# Shaping a nanobody against a NIPSNAP domain

The target is a NIPSNAP domain-containing protein from Actinomycetota, or possibly one domain of it: MATVQLRRYELVPDELDAFVAWFPRIVPVREKYGFRVLFAYLDREQNQFVWAVAHDGDFEAALEVYNASPERAAVFADQPKRVAEMHLSYVEPLVG

The starting binder is a nanobody: EVQLVESGGGLVQAGGSLRLSCVASGITISNEIMAWYRQPPGNERDWVATIYRSATSYADSVKGRFTVSRDNAKNTLYLQMNSLEPEDTATYYCWDFLRRIWGQGTLVTVSS

The site centers on a helical stretch of the target, where the nonpolar Val20, Ala21 and Pro24 lie between Asp17 and Arg25, with Leu42 and Arg44 nearby. Residues are numbered sequentially along each chain, not by an antibody scheme, and every substitution is in the binder. All structures and outcomes here are computed, and none has been measured.

## CDR3 and CDR2 around the helix

The first step, Arg100Ile in CDR3, is computed to be strongly unfavorable. The arginine forms a salt bridge with target Glu31, which isoleucine cannot do, and the variant has no reliable placement on the target. That charge pair may help position the starting design.

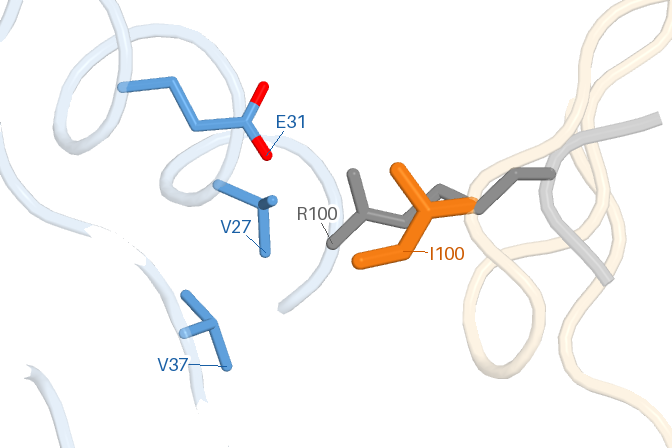
Arg100Ile near target Val27, Glu31 and Val37, with the old side chain gray, the new one orange and target residues blue. In every panel, a dashed line is a polar contact in that particular model; some don't hold up in repeat predictions, and the text doesn't count them.

Tyr52Phe in CDR2 reduces predicted binding. The tyrosine rests against target Asp17, Val20, Ala21 and Leu42 and hydrogen-bonds to Arg44. Phenylalanine lacks only the hydroxyl, yet the binding mode becomes uncertain, suggesting that this polar group matters.

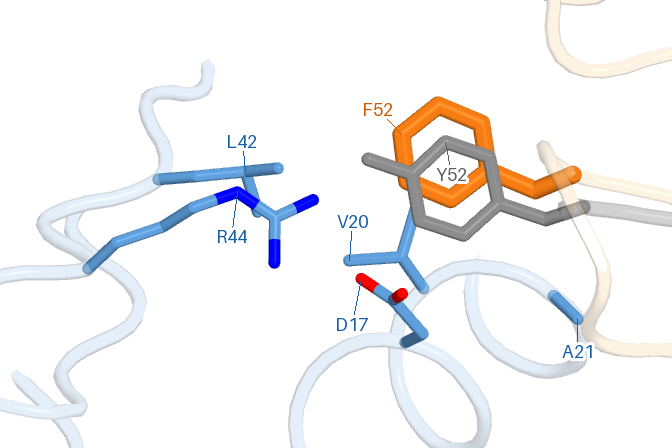
Tyr52Phe among target Asp17, Val20, Ala21, Leu42 and Arg44.

With Ser57Glu, also in CDR2, predicted binding is improved. Serine only grazes target Ala21 and Arg25, whereas glutamate lies against Ala21 and forms a salt bridge with target Arg82. A larger polar side chain seems to suit this arginine-bearing surface. The variant becomes the best design so far.

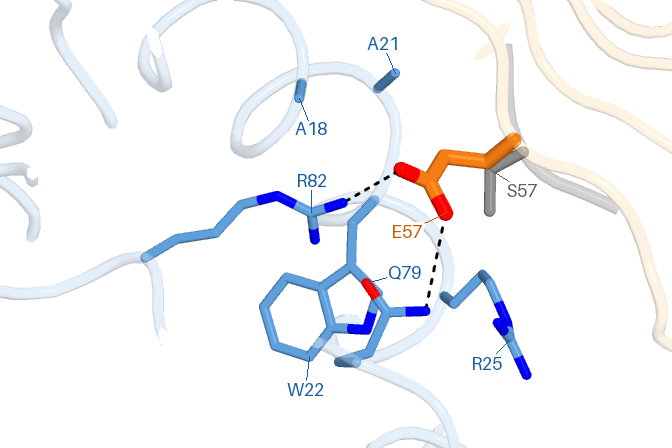
Ser57Glu with target Ala21, Arg25, Arg82 and their neighbors.

Ser54Lys leaves predicted binding essentially unchanged. Neither side chain at this CDR2 position makes a lasting contact with the target, so the added charge probably has nothing to act on. Serine stays.

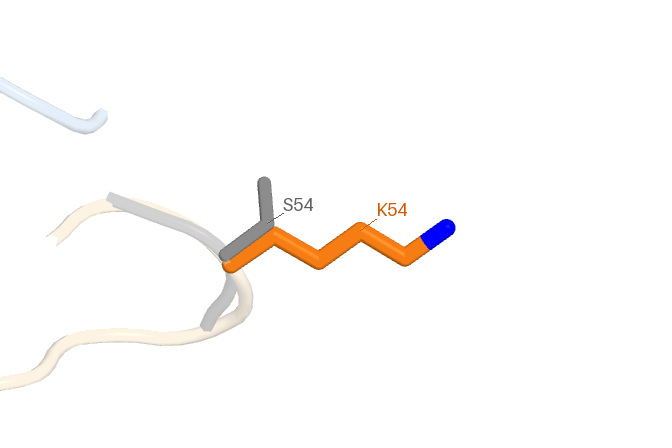
Ser54Lys, with no target residue close enough to be drawn.

## The nonpolar patch and its rim

Ile33Asn in CDR1 sharply reduces predicted binding. Isoleucine covers target Val20 and Pro24, while the asparagine variant cannot be placed with confidence. An amide likely fits poorly here because it would shed water against side chains that offer no hydrogen bonds in return.

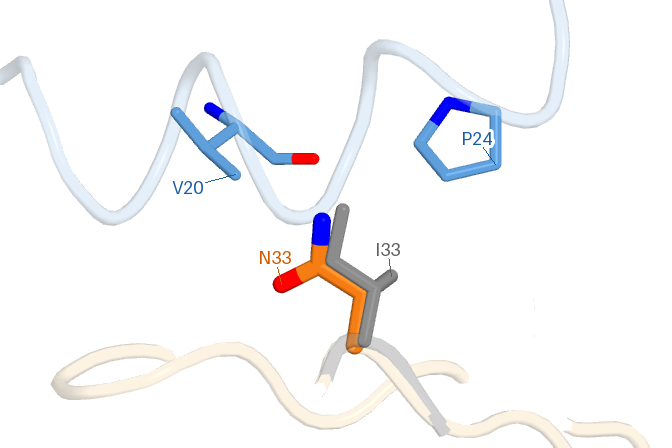
Ile33Asn laid onto the earlier design's pose, beside target Val20 and Pro24.

Arg100Ile, now made in the design carrying Glu57, is computed to be unfavorable. The salt bridge to target Glu31 disappears and isoleucine finds no steady partner, although binder Glu57 gains a salt bridge to target Arg25. That added attachment may explain why the penalty is smaller than before. Arg100 is retained.

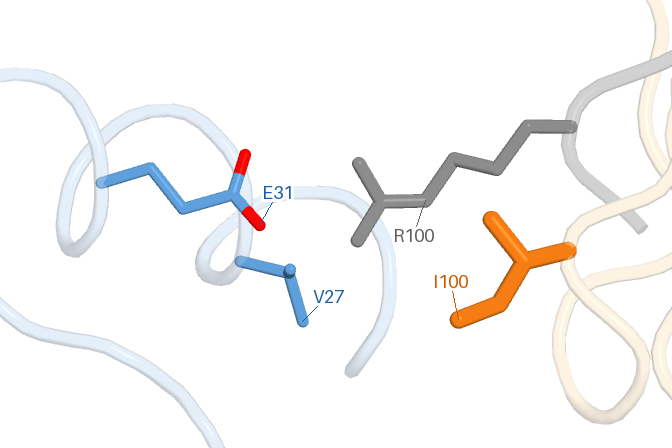
Arg100Ile beside target Val27 and Glu31.

For Thr50Asp/Trp95Leu, predicted binding is greatly reduced. Thr50 in CDR2 sits on target Ala21 and Trp95 in CDR3 on target Pro24, and with both replaced no dependable pose emerges. Burying a charge against alanine could be costly, as could losing the aromatic ring, but this step cannot separate the two.

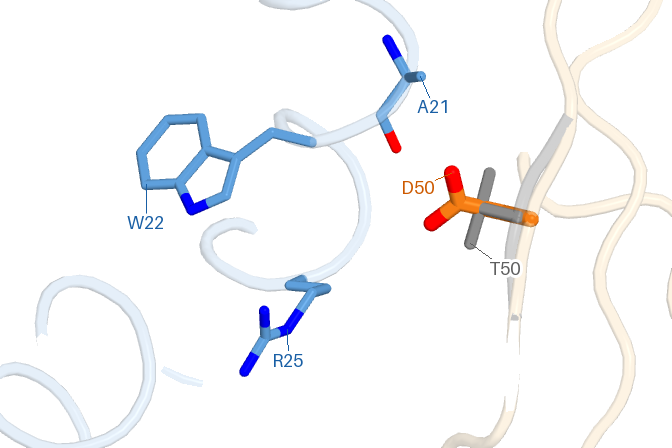
Thr50Asp laid onto the earlier design's pose, near target Ala21, Trp22 and Arg25.

## Along the helix from Asp17 to Arg25

Arg53Lys in CDR2 is computed to be about neutral. Arginine touches target Asp17 and Arg44, forming a salt bridge with the first while sharing the charge of the second. Lysine still touches Asp17 and stays near the charge of Arg44, but loses the bridge, which therefore appears dispensable. Arg53 remains.

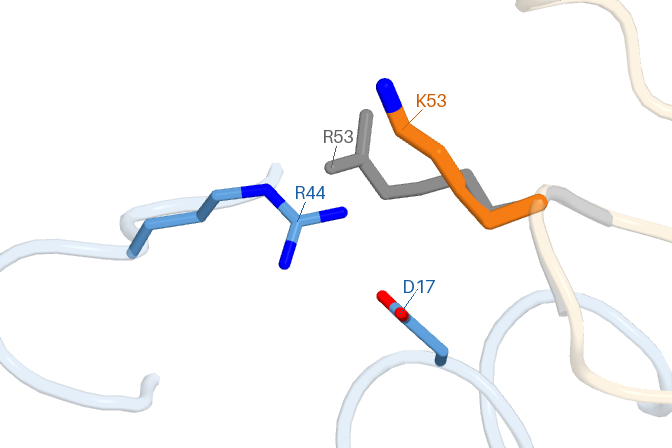
Arg53Lys with target Asp17 and Arg44.

The paired substitution Glu57Asp/Trp95Phe is computed to be favorable. The shorter acid at binder position 57 trades its contacts with target Ala21 and Arg82 for a salt bridge to Arg25. In CDR3, phenylalanine gives up the tryptophan's contact with target Pro24 and makes no steady replacement. The gain could come from either change or both, and both pass into the best design so far.

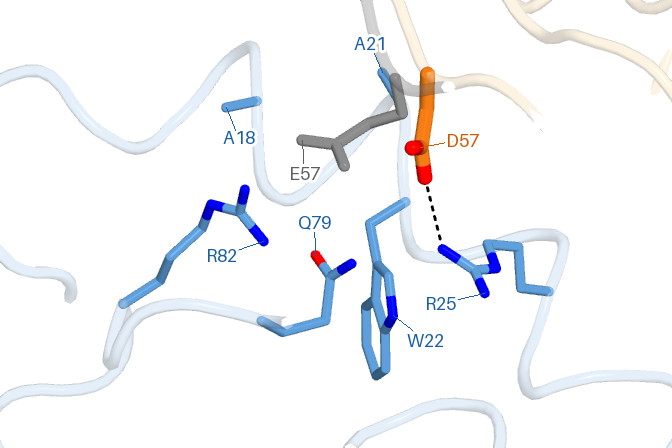
Glu57Asp with target Ala21, Arg25, Arg82 and their neighbors.

Predicted binding is much reduced by Ala55Pro in CDR2. Alanine fits against target Asp17, and the proline variant has no convincing pose. Proline restricts the backbone and removes its amide hydrogen, so it may distort the loop that also carries binder Tyr52.

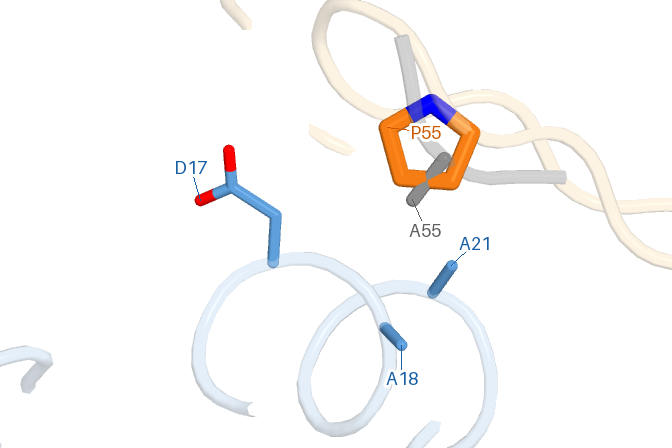
Ala55Pro near target Asp17, Ala18 and Ala21.

Tyr52Gln is computed to be highly unfavorable. Where tyrosine spans target Asp17, Val20, Ala21 and Leu42 and bonds to Arg44, glutamine leaves the complex poorly defined. It can form hydrogen bonds but has no broad ring. Together with the phenylalanine result, this suggests that the site calls for both ring and hydroxyl.

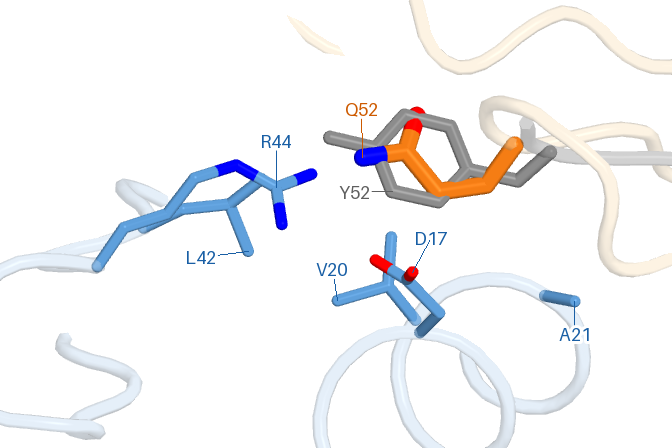
Tyr52Gln among target Asp17, Val20, Ala21, Leu42 and Arg44.

Ile33Leu in CDR1 improves predicted binding and is carried forward. Leucine covers target Val20 and Pro24 just as isoleucine does, but contacts shift elsewhere. Binder Arg53 gains a salt bridge to target Asp17, binder Asp57 meets target Ala21, and binder Tyr58 makes a backbone hydrogen bond with target Arg25. Meanwhile, binder Phe97 leaves target Val27 and binder Arg100 loses its bridge to target Glu31. Moving the side-chain branch may let the nanobody settle toward CDR2.

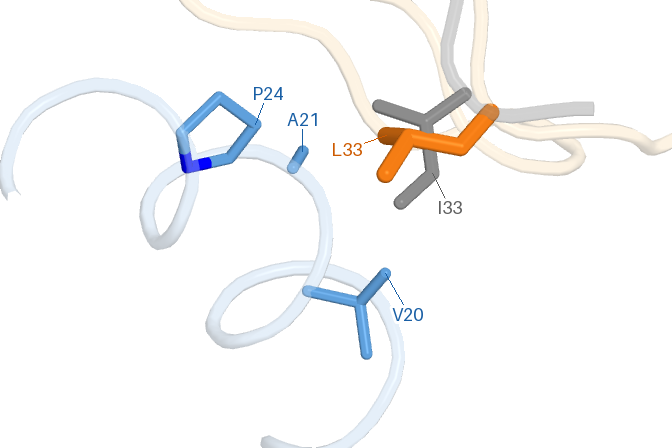
Ile33Leu against target Val20, Ala21 and Pro24.

## CDR3 at target Pro24

Phe97His in CDR3 reduces predicted binding. Both rings lie against target Pro24, so the contacts alone do not explain the loss. The smaller, more polar histidine may be a poorer partner for proline's hydrocarbon ring.

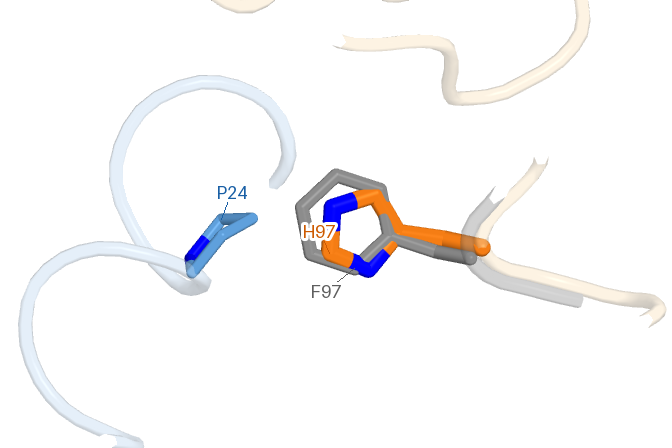
Phe97His beside target Pro24.

Phe97Met is computed to be unfavorable. Methionine still reaches target Pro24, but binder Asp57 parts from target Ala21. Binder Lys63 also moves away from the like charge of target Arg25, evidently without making up the difference. Nonpolar character alone seems insufficient at position 97.

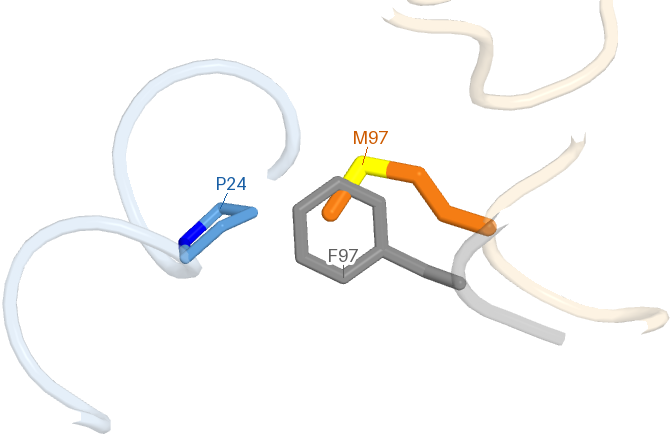
Phe97Met beside target Pro24.

With Phe97Gln, predicted binding is reduced. The contact with target Pro24 persists, but binder Asp57 loses target Ala21 and binder Tyr58 loses its hydrogen bond to target Arg25. One like-charge pairing replaces another, as binder Lys63 leaves Arg25 and binder Asp60 approaches target Asp78. A flexible amide may support the pose less well than a ring.

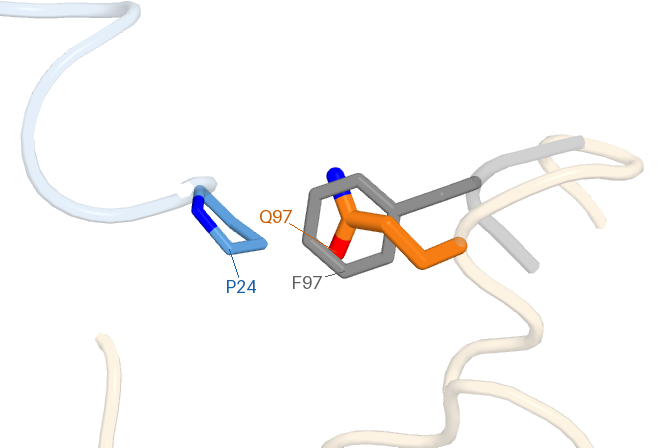
Phe97Gln beside target Pro24.

The substitution Phe97Ile reduces predicted binding. Isoleucine touches target Pro24, yet binder Tyr52, Asp57 and Tyr58 lose their respective contacts with target Leu42, Ala21 and Arg25. Every replacement reaches the proline without matching phenylalanine, which points to a preference for a flat, nonpolar face. Phe97 stays.

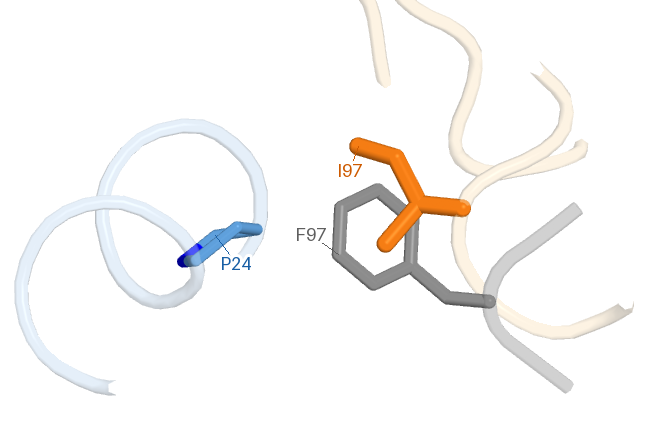
Phe97Ile beside target Pro24.

## The polar flanks of CDR2

After Asp57Gln, predicted binding is about the same. Aspartate touches target Ala21 and forms a salt bridge with Arg25. Glutamine lies against target Ala21, Trp22 and Arg25 and hydrogen-bonds to Arg25 and Gln79, while binder Tyr58 loses its backbone bond and binder Lys63 moves away from Arg25. Neutral polar contacts can apparently stand in for the charge pair, but Asp57 is kept.

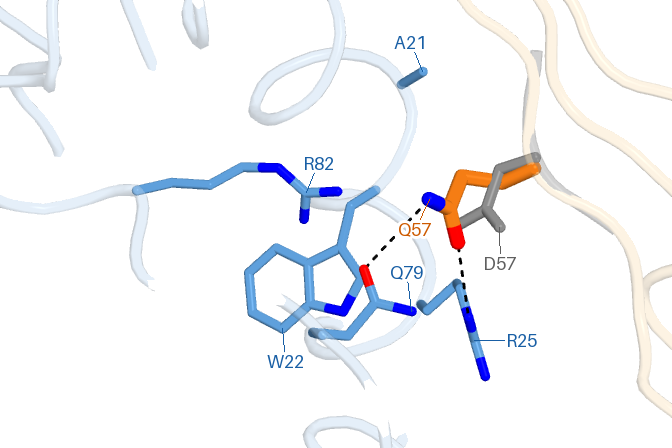
Asp57Gln with target Ala21, Trp22, Arg25, Gln79 and Arg82.

Arg53Tyr leaves predicted binding effectively unchanged and is not adopted. Tyrosine still touches target Asp17 and Arg44, with neither the salt bridge to one nor the repulsion from the other, and binder Asp57 slips off target Ala21. As with lysine, the result suggests that the bridge contributes little overall.

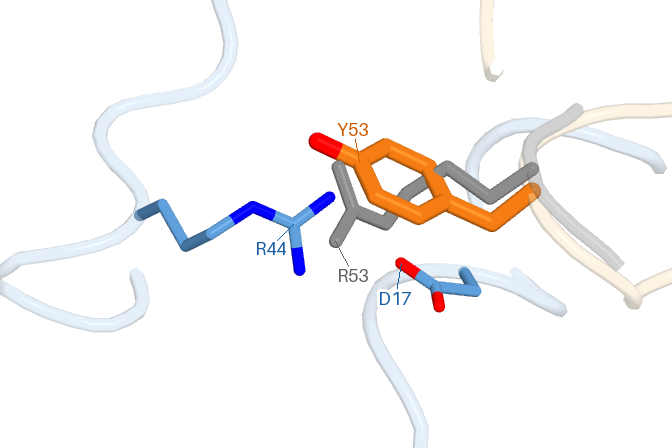
Arg53Tyr with target Asp17 and Arg44.

## The whole interface

The best design overall carries Ile33Leu/Ser57Asp/Trp95Phe. Its predicted binding is greatly improved over the start, although the modelled interface is only moderately confident.

Its sequence is: EVQLVESGGGLVQAGGSLRLSCVASGITISNELMAWYRQPPGNERDWVATIYRSATDYADSVKGRFTVSRDNAKNTLYLQMNSLEPEDTATYYCFDFLRRIWGQGTLVTVSS

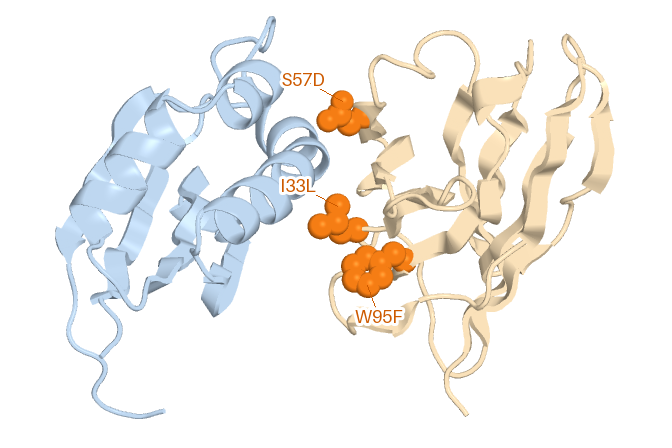
The final complex, with the target pale blue, the binder pale orange and the side chains that differ from the start as orange spheres.

The predictions favor a binder that covers target Val20 and Pro24 with well-shaped nonpolar side chains: leucine at binder position 33 and phenylalanine at 97. They also favor tyrosine at 52, which combines broad packing with a hydrogen bond to target Arg44. At binder position 57, a polar side chain larger than serine does well, and aspartate and glutamine engage target Arg25 about equally well. Positions 53 and 54 tolerate the substitutions tried, while Phe95 is supported only in combination with Asp57.

The changes to avoid in the binder are a polar amide at 33, loss of the ring or hydroxyl at 52, proline at 55, the Thr50Asp/Trp95Leu pair, and more polar or nonaromatic residues at 97. Isoleucine at 100 is also disfavored in designs where the arginine reaches target Glu31, though the final design lacks that bridge. Above all, the predictions favor a close nonpolar fit on the helix, flanked by polar contacts to target Arg25 and Arg44.